User: The target is the gliding motility lipoprotein GldH from Bacteroidota.

Target sequence: MKKVSFNKFLLASIIITAFHGCATIDVFEKNTPIPGNKWSRDFAATGSFEITDTASYYNIYIVLRHTDSYNYNNIWLNVGVMSPGDSMRFQKMDLTLGNDRDGWEGTGMNDIWEVRKLLFGQPRRFVRPGSYNFSIRHIMRDDPLPHVMSAGLRIEKAP

Starting minibinder sequence: SFLEARMRLLQALIDIVNQARRPVKDAIRALNGGDDDAQNDSPEGRFLRALLEFLTDIKNAFVDQLFDTETAWKDNQ

The predicted pose of the binder on its target:
Amino acid sequence: MKKVSFNKFLLASIIITAFHGCATIDVFEKNTPIPGNKWSRDFAATGSFEITDTASYYNIYIVLRHTDSYNYNNIWLNVGVMSPGDSMRFQKMDLTLGNDRDGWEGTGMNDIWEVRKLLFGQPRRFVRPGSYNFSIRHIMRDDPLPHVMSAGLRIEKAP
Amino acid sequence: SFLEARMRLLQALIDIVNQARRPVKDAIRALNGGDDDAQNDSPEGRFLRALLEFLTDIKNAFVDQLFDTETAWKDNQ
């Protein structure tokens, strides 16, 4: 009886996985869980990402997950981005989450909804290569703001 | 695939936690006399609400993982 070598099957699996990994290396996403689903005004969802290609356009999304119990149709965010060698620059963003007629926007899973919204409203190029940092805080009146599960950033090359 | 199996496992775990949440929600409703707007400040009422919050936090953590796993699965297509 011929034995199929486990190492050869494992090596082929690694090669296939590595190829798919290369296809996904142009995608960054980090979602920061909000402790207790109660977003303190002084809690920032933060992260960093690496850019080497300054010629391509990227879709830069703010990603938010909230429960069905979220009390508003929108959320105001203060979003900071720090380019290599620069200070962090902030912009305010009004993220629509739904309306009373049509319900919650985005993708629903159980009683949880995820929305993605372009930070700049359009694809952008990065002006410098290197490490970028981001910071996301809410600027709603509530402190803490309940029923928010996570906030994050997703970056992928635009077509 | 691993990601598909993980998604199925997470959904099953979510279902189990929701099964545990249902009798707690029913007990809270019964303690409030069927009034969803009323809150009972007895030790029993406070305990049941704390228990429901704990179970809901567990369910929400599994849902977050399900979103992340689905995102990874789509990104590998």

Reply: All structures and outcomes discussed here are computed predictions, plausible but untested by experiment.

User: What happens when the binder's Gln11 goes to Asp?

Reply: Gln11, in helix 1, only grazes the target's Asn110. The candidate is predicted to bind much more tightly and becomes the parent. Asp11 hydrogen-bonds to that loop residue, including through the backbone, and the binder shifts so that its Ile14 and Asp15 also engage Asn110. A short carboxylate probably suits the asparagine's amide.

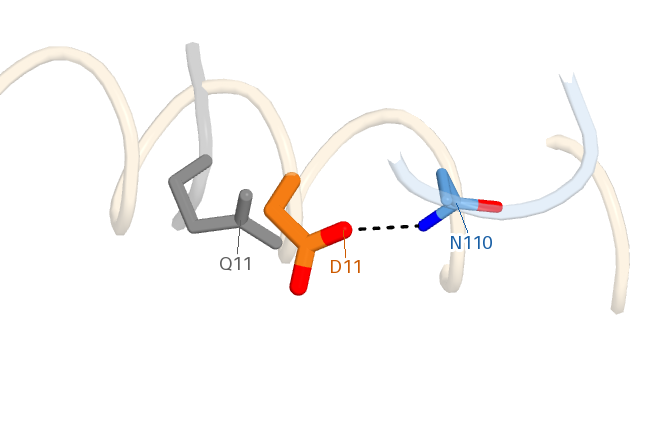
Gln11 to Asp beside target Asn110, with the old side chain gray, the new one orange and the target blue. In every panel, a dashed line is a polar contact in that particular model; the description keeps to bonds found in a majority of the models.

User: What about Asp15 to Leu with Phe67 to Met?

Reply: Asp15 hydrogen-bonds to target Asn110, while Phe67, in helix 2, rests against target Arg65, Thr107, Met109, Ile112 and Glu114. This pair ranks far lower. No reliable binding arrangement emerges, so neither mutation can be singled out.

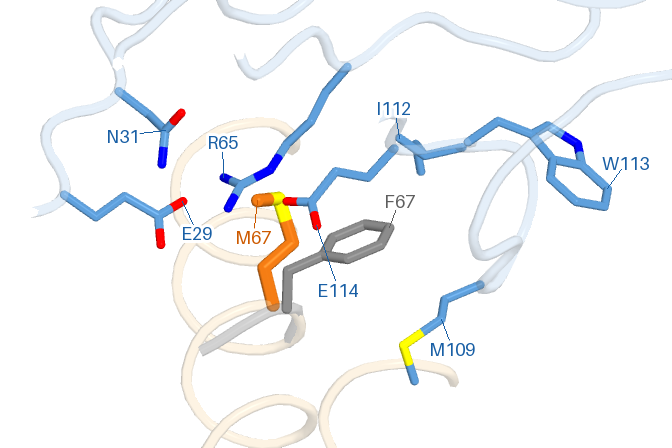
Phe67 to Met, overlaid on the parent's pose, near target Arg65, Met109, Ile112 and Glu114.

User: And Ile14 to Arg?

Reply: Ile14 lies against target Asn110. The modelled interface deteriorates sharply. Arg14 makes its own hydrogen bond to Asn110, but the binder moves and its Asp11 and Asp15 lose theirs. The long side chain seems to displace better partners.

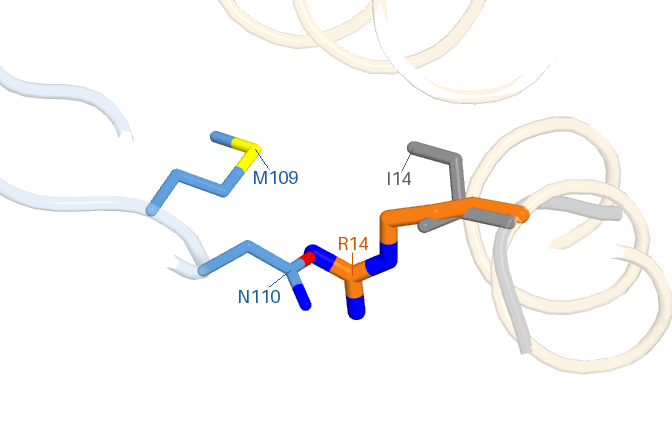
Ile14 to Arg beside target Met109 and Asn110.

User: How do Ile14 to Thr and Leu66 to Ala fare together?

Reply: Ile14 touches target Asn110, and Leu66, in helix 2, leans on target Met109. Binding is predicted to be much weaker. Thr14 still meets Asn110, but Ala66 hardly reaches Met109, and the binder's Asp11 loses its backbone hydrogen bond. Reduced hydrophobic bulk at either position could be responsible.

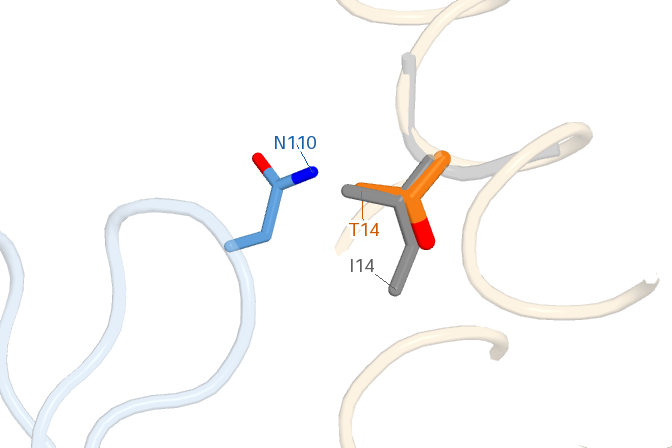
Ile14 to Thr beside target Asn110.

User: What comes of Phe67 to Asn with Lys74 to Glu?

Reply: Phe67 covers the target patch around Met109 and Ile112, and Lys74, further along helix 2, brushes target Thr107. The candidate is far inferior by the score and cannot be placed with confidence. A small polar amide is probably a poor substitute for the ring, though the charge reversal may also matter.

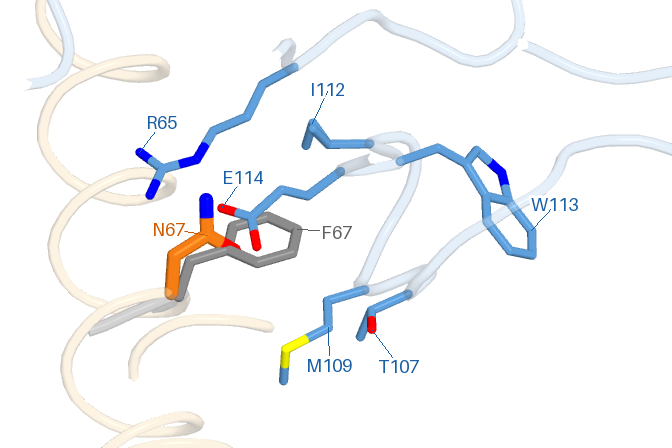
Phe67 to Asn, overlaid on the parent's pose, near target Arg65, Thr107, Met109 and Ile112.

User: And Asp11 to Asn with Phe67 to Met?

Reply: Asp11 bonds to target Asn110, and Phe67 sits on the target's strands. The pair is predicted to diminish binding. Met67 keeps the ring's partners except Thr107, but Asn11 finds no lasting contact, and the binder's Ile14 and Asp15 leave Asn110 as the pose shifts. The lost charge may matter, but its effect is not isolated.

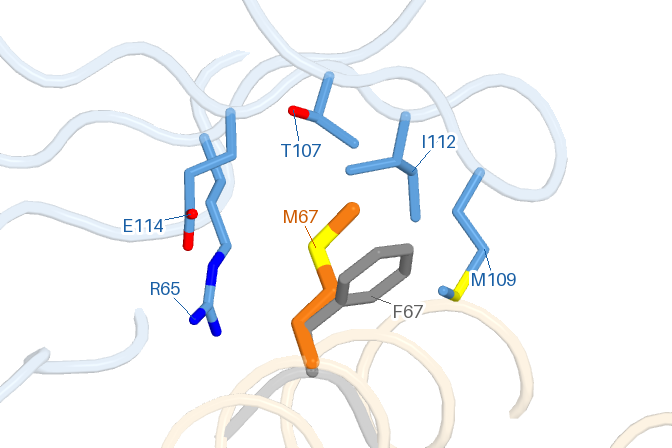
Phe67 to Met among target Arg65, Thr107, Met109, Ile112 and Glu114.

User: What about Ala5 to Asp with Asn40 to Asp?

Reply: Neither Ala5, in helix 1, nor Asn40, in a loop, touches the target consistently. The candidate ranks higher, and both mutations are carried forward. The aspartates make no steady contact either, so contacts do not explain the gain.

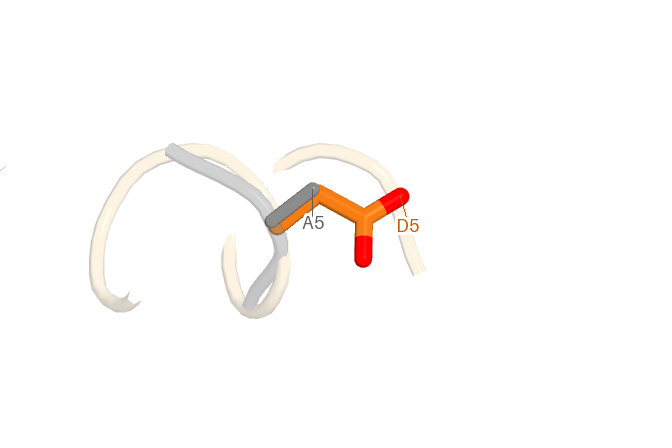
Ala5 to Asp, with no target residue near enough to draw.

User: How about Glu53 to Gln with Leu66 to Phe?

Reply: Glu53, in helix 2, skims target Pro35 and Gly36, and Leu66 contacts target Met109. The ranking is essentially unchanged, so the parent stays. Both replacements keep the same partners, suggesting some tolerance at these positions.

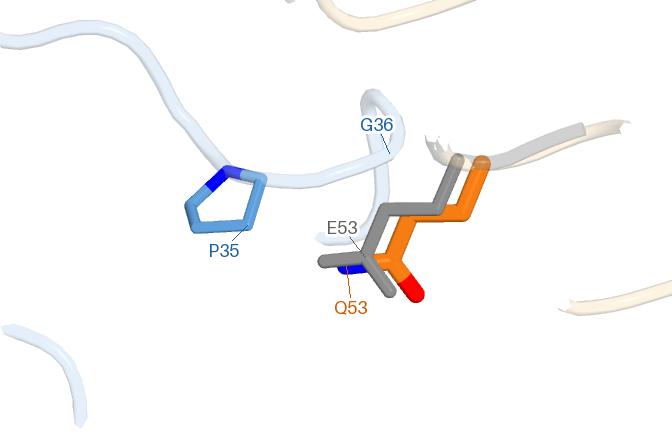
Glu53 to Gln beside target Pro35 and Gly36.

User: What does Glu70 to Lys do?

Reply: Glu70, in helix 2, rests on target Met109. The mutation is predicted to boost binding and joins the parent. Lys70 lies across target Thr107 and Met109, and the binder's Lys74 gains a hydrogen bond to Thr107. The longer chain probably packs better, and a positive charge may suit the target's nearby Glu114.

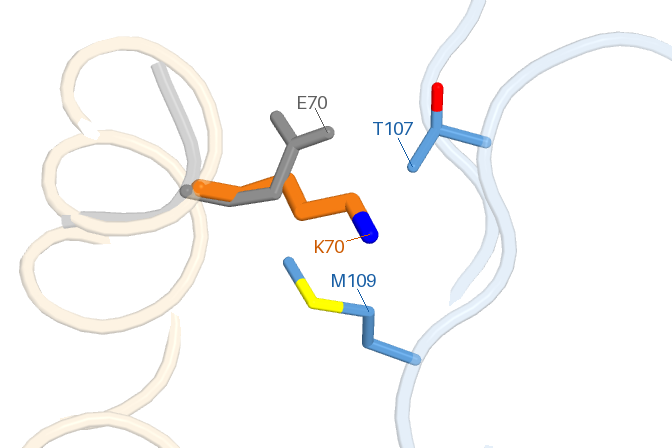
Glu70 to Lys beside target Thr107 and Met109.

User: And Asn18 to Lys with Phe67 to Tyr?

Reply: Asn18, in helix 1, hydrogen-bonds to target Asn110, and Phe67 occupies the strand patch. The modelled interface deteriorates. Lys18 keeps the bond, and Tyr67 adds hydrogen bonds to the target backbone at Thr107, Met109 and Ile112. However, the binder shifts and its Asp11 and Asp15 release Asn110, which may outweigh those additions.

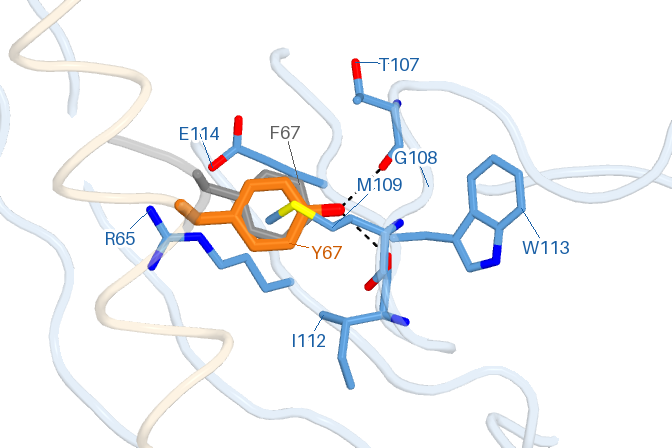
Phe67 to Tyr among target Arg65, Thr107, Met109, Ile112 and Glu114.

User: What about Asp11 to His?

Reply: Asp11 is hydrogen-bonded to target Asn110. This candidate ranks far lower. His11 touches target Met109 and still bonds to Asn110, but the backbone bond disappears, and the binder's Lys70 and Lys74 lose target Thr107. The ring probably cannot reproduce aspartate's geometry.

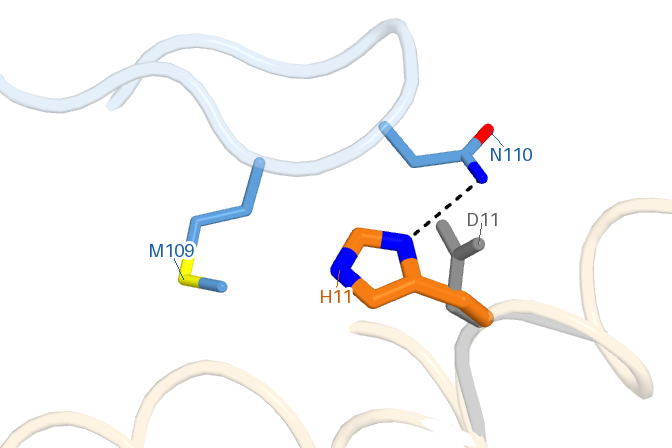
Asp11 to His beside target Met109 and Asn110.

User: How does Asp11 to Glu with Val63 to Phe fare?

Reply: Asp11 holds target Asn110, while Val63, in helix 2, nestles against target Ile112 and Met149. The candidate is predicted to bind much more weakly, with no dependable placement on the target. Both side chains grow, and either might spoil the fit.

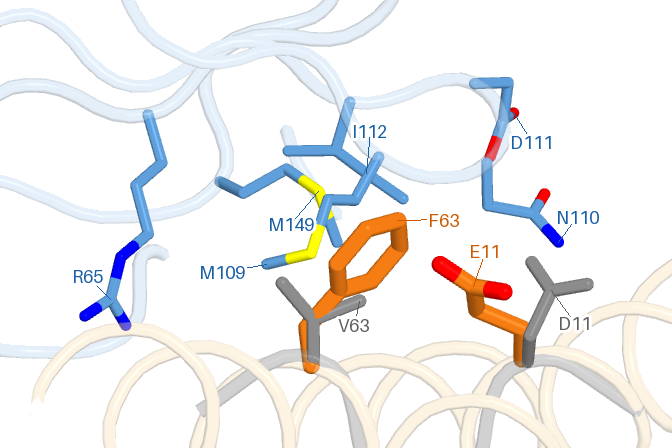
Val63 to Phe and Asp11 to Glu, overlaid on the parent's pose, near target Asn110, Ile112 and Met149.

User: And Glu53 to Asp with Asp64 to Glu?

Reply: Glu53 lightly touches target Pro35 and Gly36, and Asp64, also in helix 2, forms a salt bridge with target Arg65. Predicted binding is about the same, and the parent is kept. Asp53 contacts Gly36 and bridges to target Lys38, while Glu64 only grazes Arg65. One salt bridge may offset the loss of the other.

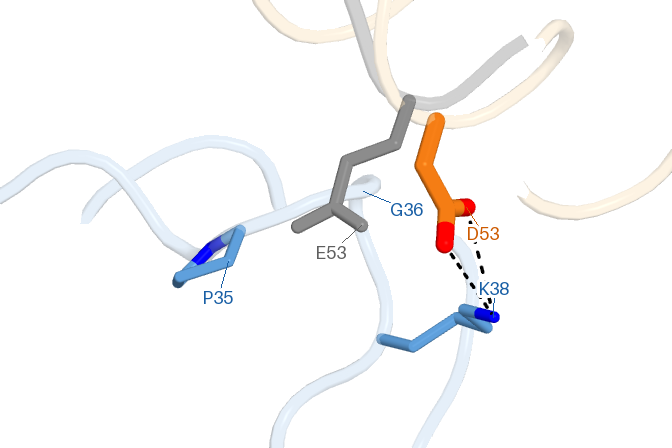
Glu53 to Asp beside target Pro35, Gly36 and Lys38.

User: What does Asp11 to Glu do alone?

Reply: Asp11 makes its hydrogen bonds to target Asn110. By the score, the candidate is greatly inferior. Glu11 merely brushes target Met109 and Asn110, and the binder's Lys74 loses its bond to target Thr107. Since the charge is unchanged, side-chain length appears crucial.

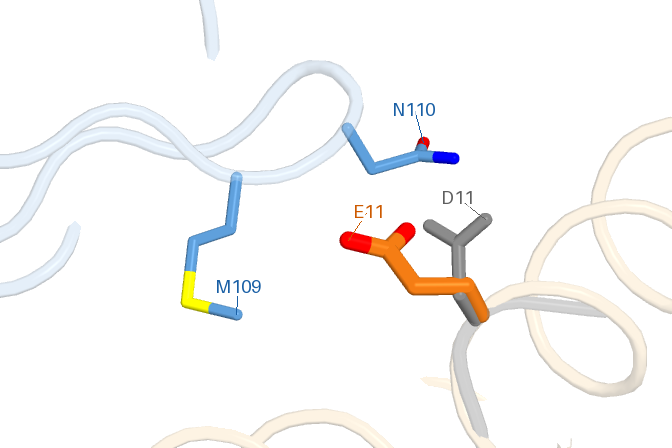
Asp11 to Glu beside target Met109 and Asn110.

User: And Leu66 to Phe alone?

Reply: Leu66 sits against target Met109. The candidate ranks about level with the parent and is not adopted. Phe66 keeps that contact, and the binder's Ile14 gains Met109 while its Lys70 loses it. Methionine's flexible side chain apparently accepts either large hydrophobic partner.

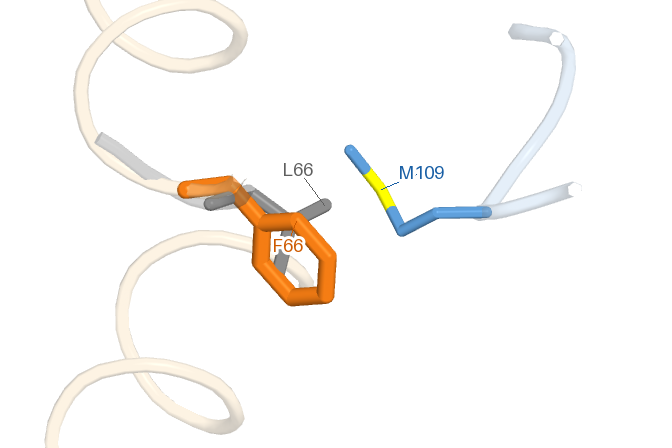
Leu66 to Phe beside target Met109.

User: What about Val63 to Ile?

Reply: Val63 contacts target Ile112 and Met149. The mutation is predicted to diminish binding greatly. Ile63 keeps Ile112 but trades Met149 for target Asn110, and the binder shifts, costing its Asp11 and Ile14 their hold on Asn110. Even one extra carbon seems too much here.

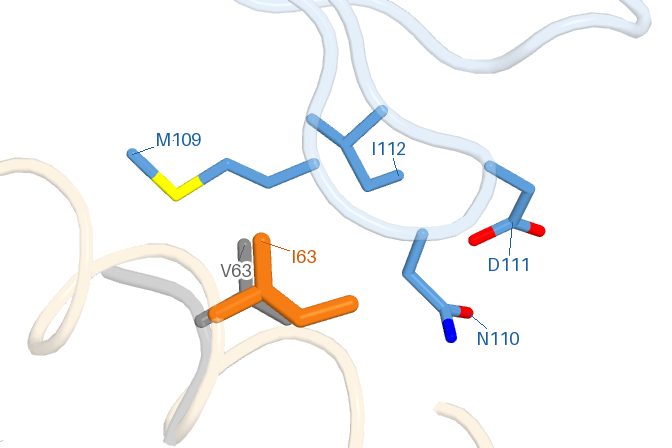
Val63 to Ile near target Met109, Asn110, Asp111 and Ile112.

User: Which design ranks highest overall?

Reply: It combines Ala5 to Asp, Gln11 to Asp, Asn40 to Asp and Glu70 to Lys. It ranks far above the start, and its interface is confidently predicted.

Final sequence: SFLEDRMRLLDALIDIVNQARRPVKDAIRALNGGDDDAQDDSPEGRFLRALLEFLTDIKNAFVDQLFDTKTAWKDNQ

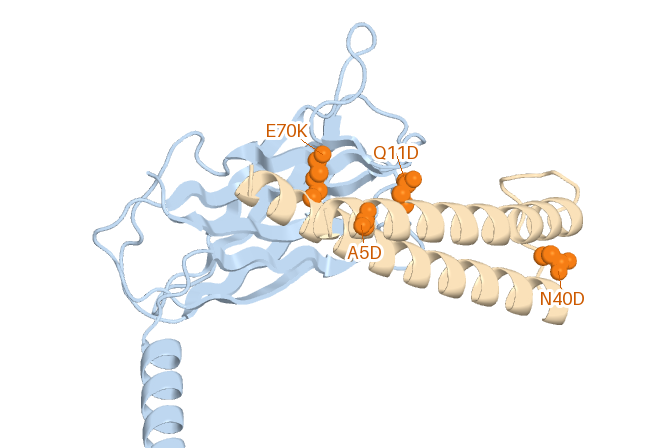
The final complex, with the target pale blue, the binder pale orange and the side chains changed from the start as orange spheres.

User: What does this target want from a binder?

Reply: The predictions favor a binder whose helix 1 gathers around target Asn110, with Asp11, Asp15 and Asn18 supplying hydrogen bonds and Ile14 providing packing. Position 11 appears to need a short acidic side chain.

On helix 2, they favor a compact Val63 against target Ile112 and Met149, Leu or Phe at 66 against target Met109, and Lys70 reaching target Thr107. An aromatic Phe67 seems best on the strand patch, although it is never mutated alone. Salt bridges from the binder's Lys59 and Asp64 to target Asp111 and Arg65, respectively, flank this core.

The predictions disfavor Gln, Glu or His at binder position 11, Arg at 14 and extra bulk at 63. New contacts elsewhere do not appear to compensate for loosening Asp11's hold on the target's Asn110.